# Side-chain substitutions in a minibinder against pyrophosphatase PpaX

The target is pyrophosphatase PpaX from Bacillota.

Target sequence: MKIKGILFDLDGTLIDTSNLIVRSFQHTFAQHYGQPLTPPEIYAFFGKPLKDAMEYYGPDKVEALITTYREFNLAHHDQLTTGFAGIAEAIHKLYNAGLLMAIVTSKTKATAIRGLRLFDMAKYFSVVIGHEECRRHKPDPEPVQLALAHIKQAPAECLMVGDSPFDLASARAAGVKTAAVRWTRLDWQDLLAEKPDYVLNTMEDLLDICGINNE

Starting binder sequence: SLRERLERRLELLQFLEKMYENALAFYIAELEAGASDPELMKALIEITKEDIEIIKETIEKIKKELAS

Computed backbone of the complex, before any changes:
Amino acid sequence: MKIKGILFDLDGTLIDTSNLIVRSFQHTFAQHYGQPLTPPEIYAFFGKPLKDAMEYYGPDKVEALITTYREFNLAHHDQLTTGFAGIAEAIHKLYNAGLLMAIVTSKTKATAIRGLRLFDMAKYFSVVIGHEECRRHKPDPEPVQLALAHIKQAPAECLMVGDSPFDLASARAAGVKTAAVRWTRLDWQDLLAEKPDYVLNTMEDLLDICGINNE
Amino acid sequence: SLRERLERRLELLQFLEKMYENALAFYIAELEAGASDPELMKALIEITKEDIEIIKETIEKIKKELAS
Repeated sequence: MKIKGILFDLDGTLIDTSNLIVRSFQHTFAQHYGQPLTPPEIYAFFGKPLKDAMEYYGPDKVEALITTYREFNLAHHDQLTTGFAGIAEAIHKLYNAGLLMAIVTSKTKATAIRGLRLFDMAKYFSVVIGHEECRRHKPDPEPVQLALAHIKQAPAECLMVGDSPFDLASARAAGVKTAAVRWTRLDWQDLLAEKPDYVLNTMEDLLDICGINNE
Repeated sequence: SLRERLERRLELLQFLEKMYENALAFYIAELEAGASDPELMKALIEITKEDIEIIKETIEKIKKELAS
């Protein structure tokens, strides 16, 4: 089957929000408990729902922790978010080749669009599926199924690109082929355990996978 | 409570110490086997060593707080 549509996770795949996340946790736990969490403690919850970390480290204040985290995260988003080398160029080439592209993210839609605009990528995506648009979240297939419906593509003609096991599991449950990005900050063995159909060393590898002659 | 939070942190940090030491051993083995990107492996080794020191220092601090 020729790939006609590509679904992307945002954080850790297209943009690097790792420092933003670490600083948001450090601020939050310093404010509520007088001491920040260490970076390894924060990394342990990368790719997991925000609520899971808050329940683990601060079960008595979960909603207050989430509120403080989100306020800091929003206020410092642009300052602490960076790009990955070569990503915007690869996305531009895929767009020009006629690929339909969507974002499937655990972030709110507004925050996701803000991140895409920061790196001049928002114009390449037909739809952004944010956290608030789904009743069920990754690894459930619903977010992927919603994106497929919006771009009007069959699952067999699409590829999901992500940096976490949740991305891969969600896509596989929806009947979509999967690509794991090698630049993930999560445990690589956990991604391999999800048996991705492809591994990307760079985003430009998608050009070959999609059968695009780029000479 | 403070004690319960410290006990949860201690439990996770002890698990992470073991995981990070295993990751360090893996990166060292990859470098020794002729990794395709040896400069990346060297950087991961140094970062992982730094994180292990942070974990160990935090474990000792928490144990001291729980003992007092």

All structures and binding changes here are computed predictions, and none has been checked by experiment.

1. What does R9→L do? In the binder's first helix, R9 lies against target L37 and Y57 and forms a salt bridge with target E41. Prediction: This variant is expected to bind far worse than the starting design, which remains the reference, the best design so far. No reliable bound structure emerges. Leucine is nonpolar like arginine's stem but cannot pair with a carboxylate, so the charge probably matters.

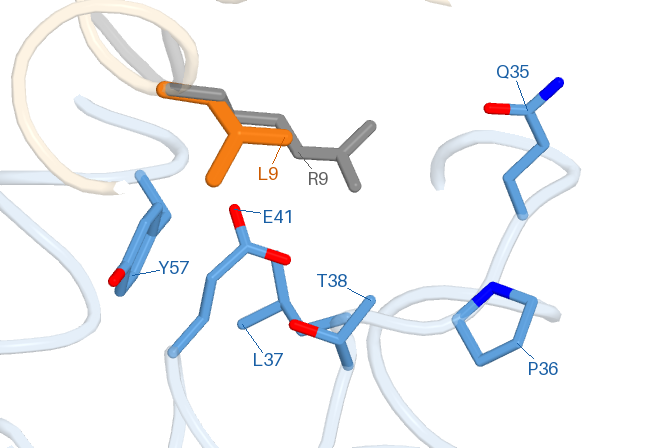
R9→L laid onto the reference pose near target L37, E41 and Y57, with the old side chain gray, the new one orange and target residues blue. The close-ups each come from a single predicted structure, whose polar contacts are dashed; only those that persist from model to model count as bonds in the text.

2. How does M19→K fare? Binder M19, in the first helix, only grazes target D187. Prediction: The substitution is expected to enhance affinity greatly, and it enters the reference. K19 forms salt bridges with target D187 and D190, and binder E30 gains one with target R182. A positive charge likely suits this acidic patch much better than neutral methionine does.

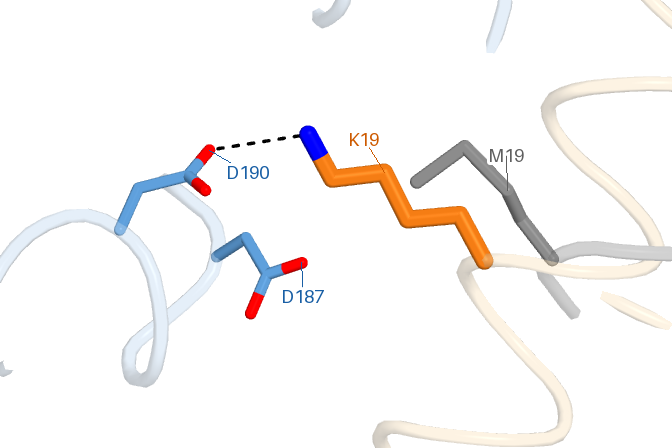
M19→K beside target D187 and D190.

3. What follows from R5→F? Near the start of the first helix, binder R5 rests on target Y33. Prediction: The calculation disfavors it, and R5 stays. The ring touches target F29, Y33, L37 and Y57, and binder R8 and R9 gain contacts. However, binder L12 loses target Y57, and binder E30 loses target R182. These shifts may outweigh the added packing.

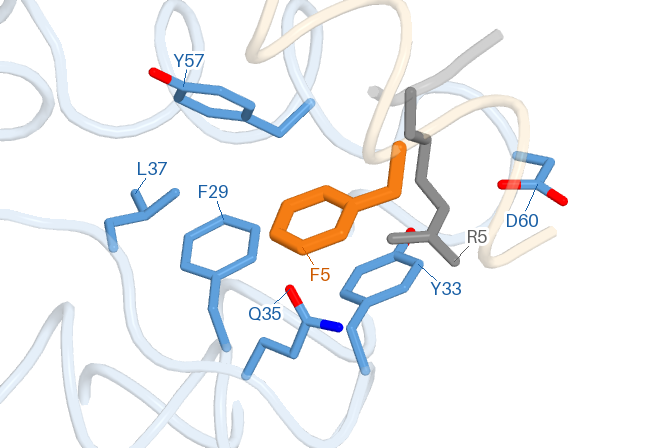
R5→F among target F29, Y33, L37 and Y57.

4. What is the effect of M41→Y? Binder M41, in the second helix, makes marginal contact with target R182. Prediction: The computed effect is strongly negative, and the reference stands. Y41 finds no lasting partner on the target, and binder E30 loses its bridge to target R182. A bulky, rigid ring may fit this spot poorly.

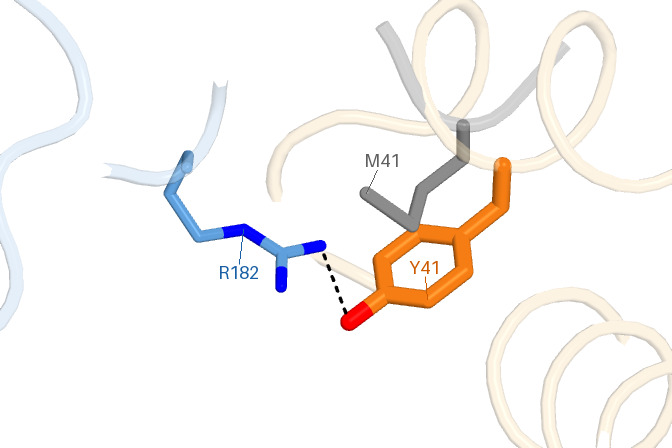
M41→Y near target R182.

5. How do R8→I, L12→V and Y20→N act together? All lie in the first helix. Binder R8 hydrogen-bonds with target Y56, L12 sits against target Y56 and Y57, and Y20 brushes target P40 and Y43. Prediction: The variant is predicted to bind far worse and is dropped. I8 and V12 still touch target Y56, but the hydrogen bonds and the Y57 contact disappear, and N20 has no stable contact. Shorter reach and weaker helix formation could both contribute, though no single substitution can be blamed.

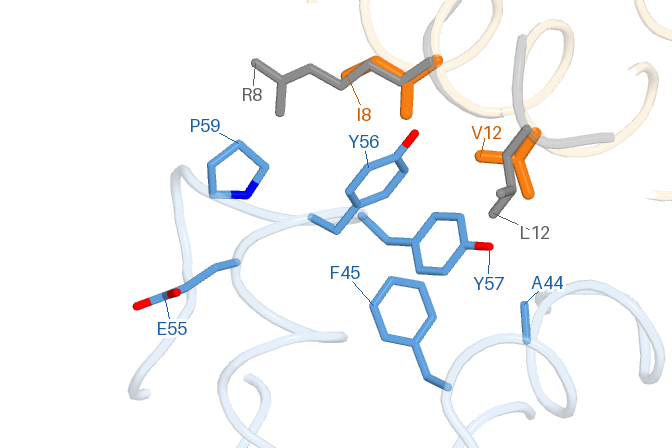
R8→I and L12→V near target Y56 and Y57.

6. What happens with L16→Y? In the first helix, binder L16 covers target P40 and A44. Prediction: It is expected to reduce affinity sharply, so leucine stays. Tyrosine keeps target A44 but loses P40. Despite some gains elsewhere, binder L12 parts from target Y57 and binder E30 from target R182. The larger, more polar side chain probably sits badly on this small nonpolar surface.

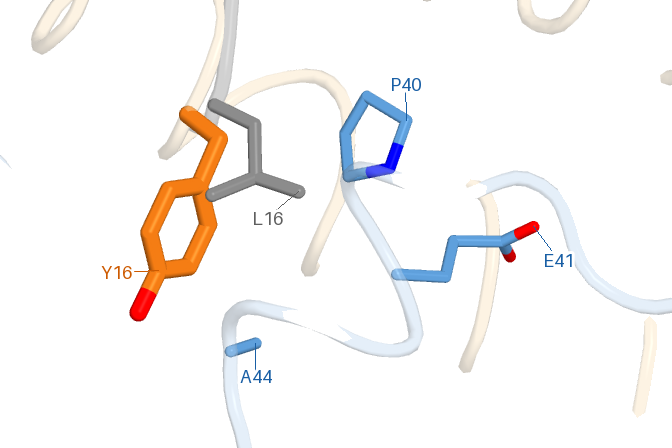
L16→Y beside target P40, E41 and A44.

7. What does M41→L do? This second-helix methionine of the binder only skims target R182. Prediction: The calculation favors it, and L41 joins K19 in the reference. Leucine's own contact with target R182 is just as faint, but binder Y27 gains a hydrogen bond to the backbone of target W188. The benefit seems indirect: a compact aliphatic residue may let its neighbors settle where tyrosine does not.

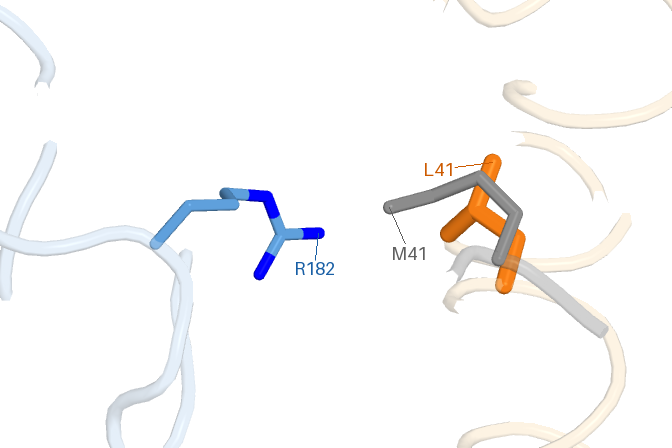
M41→L near target R182.

8. What comes of combining L13→V, Y27→M and I55→F? In the binder's first helix, L13 touches target E41, while Y27 lies against target W188 and hydrogen-bonds to its backbone. In the second, I55 meets target P40. Prediction: The computed effect is strongly negative, and none is kept. V13 hardly reaches target E41, M27 gives up target W188, and F55 stays on target P40. Binder L40 gains target W183, but binder R5 and R8 lose contacts. The first helix may loosen at both ends, though the individual effects cannot be separated.

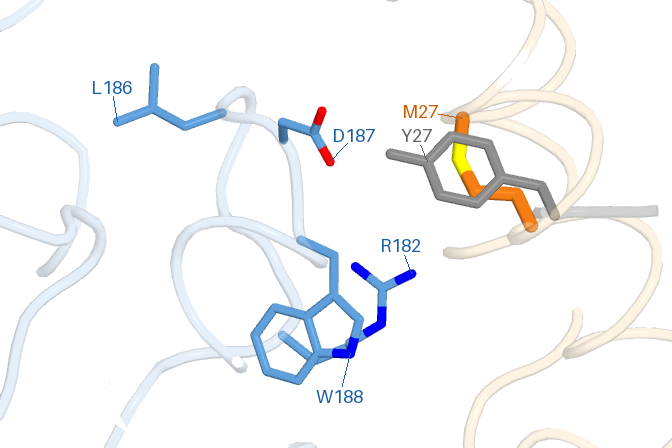
Y27→M near target R182 and W188.

9. How does S36→L fare? Binder S36, in the loop between the helices, lightly touches target N201. Prediction: The variant is predicted to bind far worse and is set aside. L36 holds no consistent target contact, and binder E30 loses its bridge to target R182. The local contacts do not explain so large a drop.

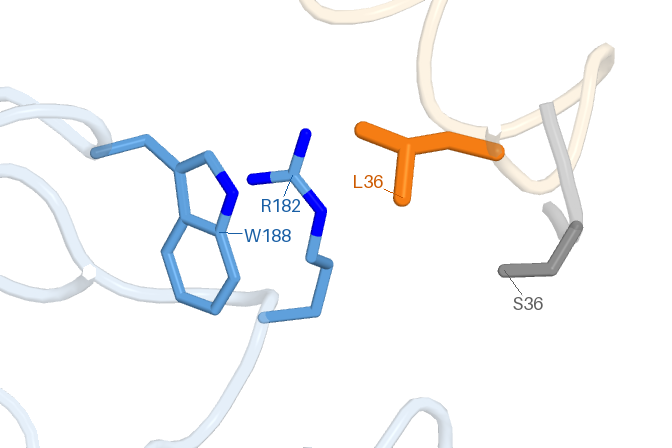
S36→L near target R182 and W188, with the old binder laid onto the new pose.

10. What is the effect of I55→W? Binder I55, in the second helix, rests against target P40. Prediction: It is strongly disfavored by the calculation, and isoleucine remains. The variant cannot be placed on the target with confidence. Tryptophan may simply be too large for the space around the proline.

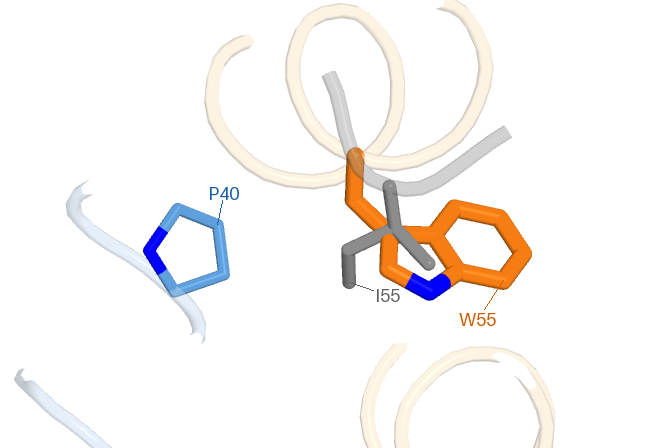
I55→W beside target P40.

11. What do K19→I, F26→W and E30→N do together? Along the binder's first helix, K19 pairs with target D187 and D190, F26 contacts target Q189 and L192, and E30 pairs with target R182. Prediction: The set is expected to reduce affinity greatly and is not adopted. No dependable pose is found. Neutral residues cannot keep the salt bridges, which is a plausible cause, although the larger ring may also contribute.

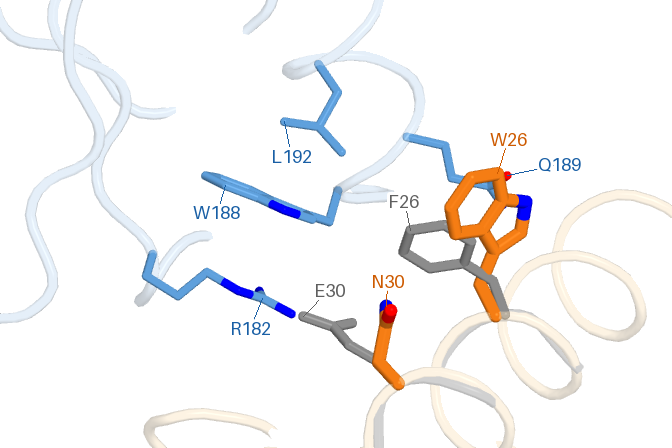
F26→W and E30→N laid onto the reference pose near target R182, Q189 and L192.

12. What happens with L13→F? In the first helix, binder L13 lies against target E41. Prediction: The variant is predicted to bind far worse, leaving the reference unchanged. Its placement on the target is uncertain. A phenyl ring might crowd target E41, the salt-bridge partner of binder R9.

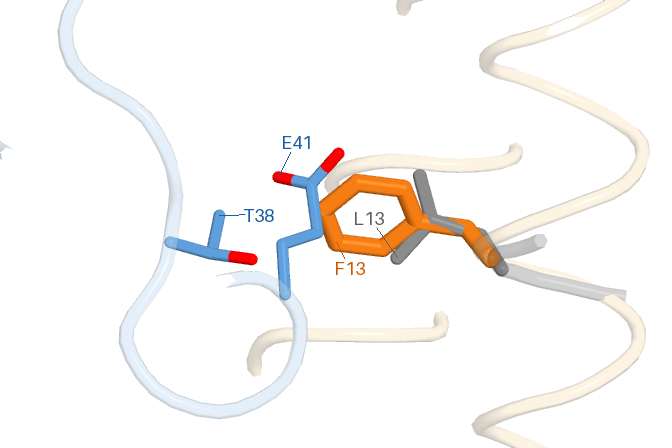
L13→F laid onto the reference pose near target T38 and E41.

13. How do L44→I, I47→R and K61→R act together? All are in the binder's second helix, where L44 grazes target R182 and neither I47 nor K61 has a regular target partner. Prediction: The computed effect is positive, and all three enter the reference. R47 hydrogen-bonds to the backbone of target T184 and lies along target R185 despite their like charges. Binder D37 gains contact with target N201, while I44 stays marginal and R61 unengaged. The longer, polar reach at position 47 may help, but this variant does not isolate it.

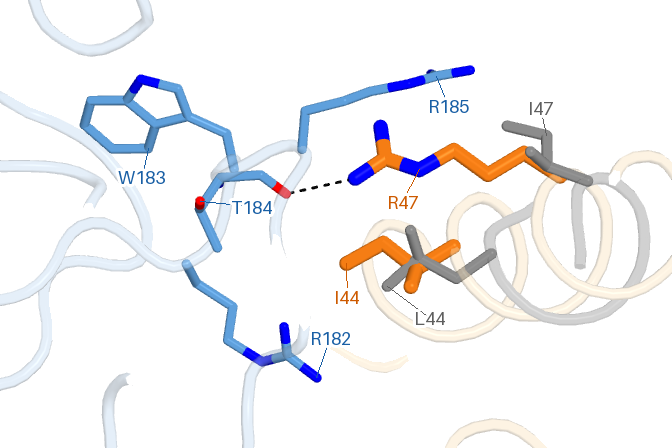
I47→R and L44→I near target R182, T184 and R185.

14. What follows from R8→K, F26→D and I54→E? In the binder's first helix, R8 hydrogen-bonds with target Y56, and F26 covers target Q189 and L192. In the second, I54 touches target T38 and P40. Prediction: The calculation disfavors the combination, so the reference holds. K8 keeps some contact with target Y56 but loses the side-chain bond to its backbone. D26 only brushes target Q189, and E54 trades target P40 for P39. Putting charges on nonpolar surfaces likely explains part of the cost.

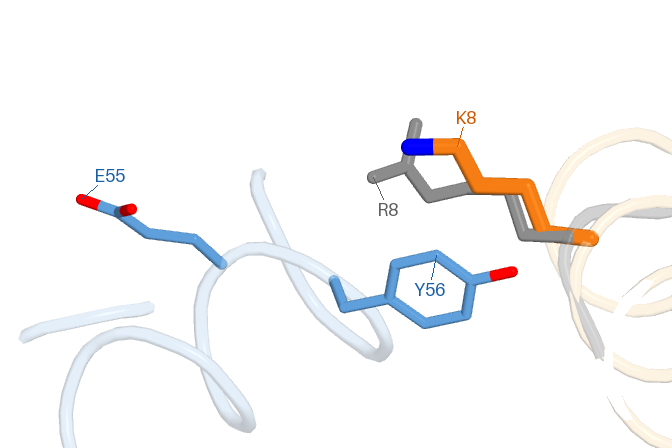
R8→K beside target E55 and Y56.

15. What comes of F26→I, I44→L and D51→T? Binder F26, in the first helix, meets target Q189 and L192. In the second, I44 skims target R182 and D51 rests on target P40. Prediction: The variant is predicted to bind worse and is dropped. L44 and T51 keep similar contacts, but I26 loses target L192, and binder Y27 loses its hydrogen bond to target W188. Reduced reach at position 26 is one possible cause.

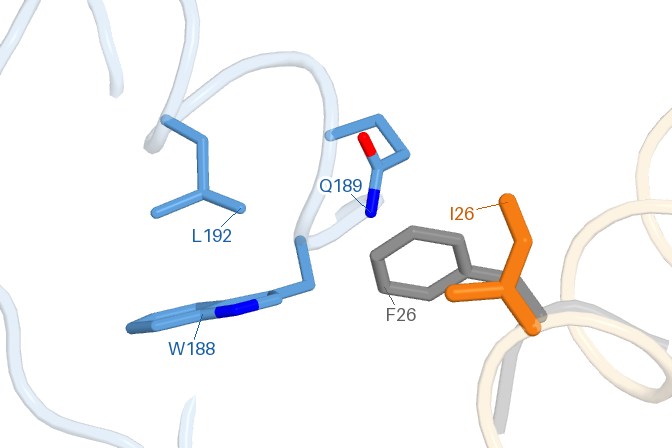
F26→I near target W188, Q189 and L192.

16. How do A23→Q, R47→P and I59→K fare? Binder A23, in the first helix, just reaches target D187 and Q189. In the second, R47 engages target T184 and R185, while I59 has no persistent target contact. Prediction: They are expected to reduce affinity, and none carries forward. Q23 touches target D187 and hydrogen-bonds to Q189, but neither P47 nor K59 holds on to the target. Losing arginine's contacts and placing proline in a helix may outweigh the gain.

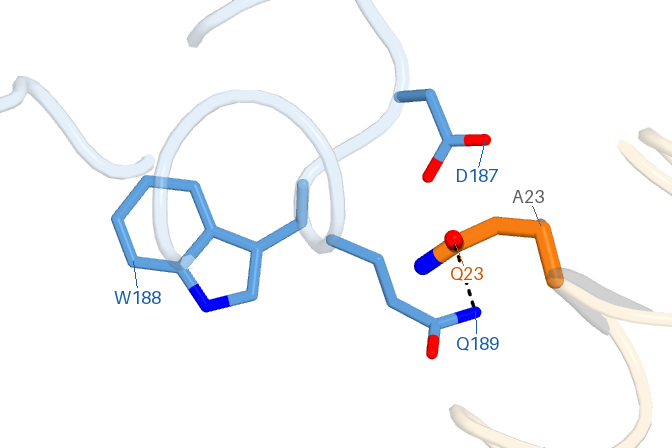
A23→Q near target D187, W188 and Q189.

17. What does S36→L do in the current reference? The binder's loop serine now hydrogen-bonds to target N201. Prediction: Computed affinity is essentially unchanged, and serine stays. Leucine loses the bond and only grazes target N201. The contacts do not explain the contrast with variant 9, though the second-helix substitutions adopted since may make the loop more tolerant.

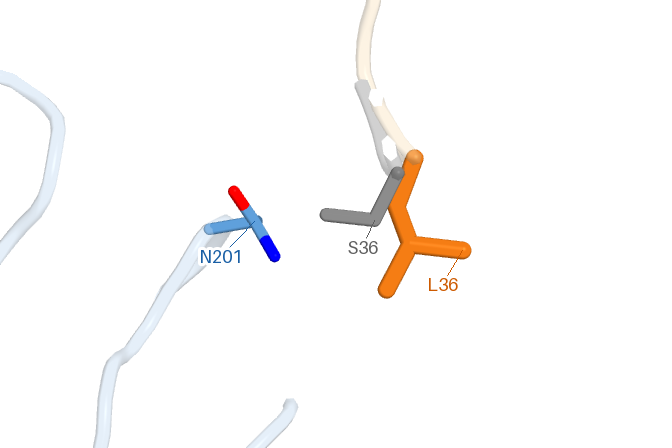
S36→L beside target N201.

The best design overall is variant 13, which carries M19→K, M41→L, L44→I, I47→R and K61→R. It is predicted to bind far better than the start, with a confidently modelled interface.

Final binder sequence: SLRERLERRLELLQFLEKKYENALAFYIAELEAGASDPELLKAIIERTKEDIEIIKETIERIKKELAS

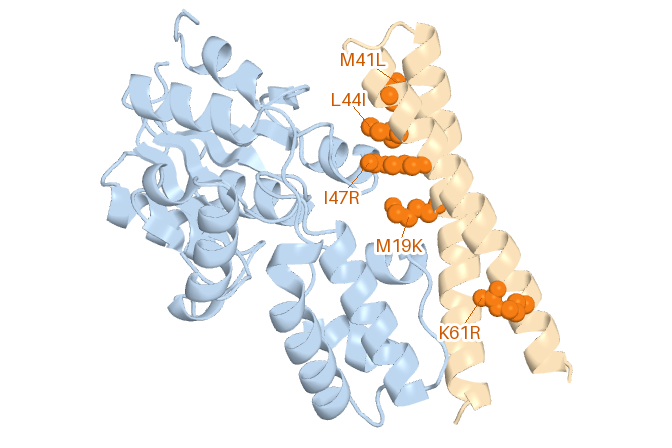
The final complex, with the target pale blue, the binder pale orange and side chains that differ from the start as orange spheres.

Against PpaX, the predictions favor a first helix that mixes long basic side chains with medium-sized aliphatic ones. Binder R5, R8 and R9 address target Y33, Y56 and E41, respectively, while binder L12, L13 and L16 cover the neighboring surface. From the second helix, binder D51, I54, I55 and T58 gather around target T38 and P40.

Along target R182 to L192, the predictions favor complementary charges and hydrogen bonds to the backbone. The clearest case is a positive residue at binder position 19, facing target D187 and D190. The binder's acidic E30, aromatic F26 and Y27, and hydrogen-bonding R47 also appear useful, though each is varied only in combination. Leucine is preferred at binder position 41.

The calculations argue against removing the charge at binder position 9 and against aromatic replacements at positions 5, 13, 16, 41 and 55. As R5→F illustrates, extra local contact need not improve predicted affinity.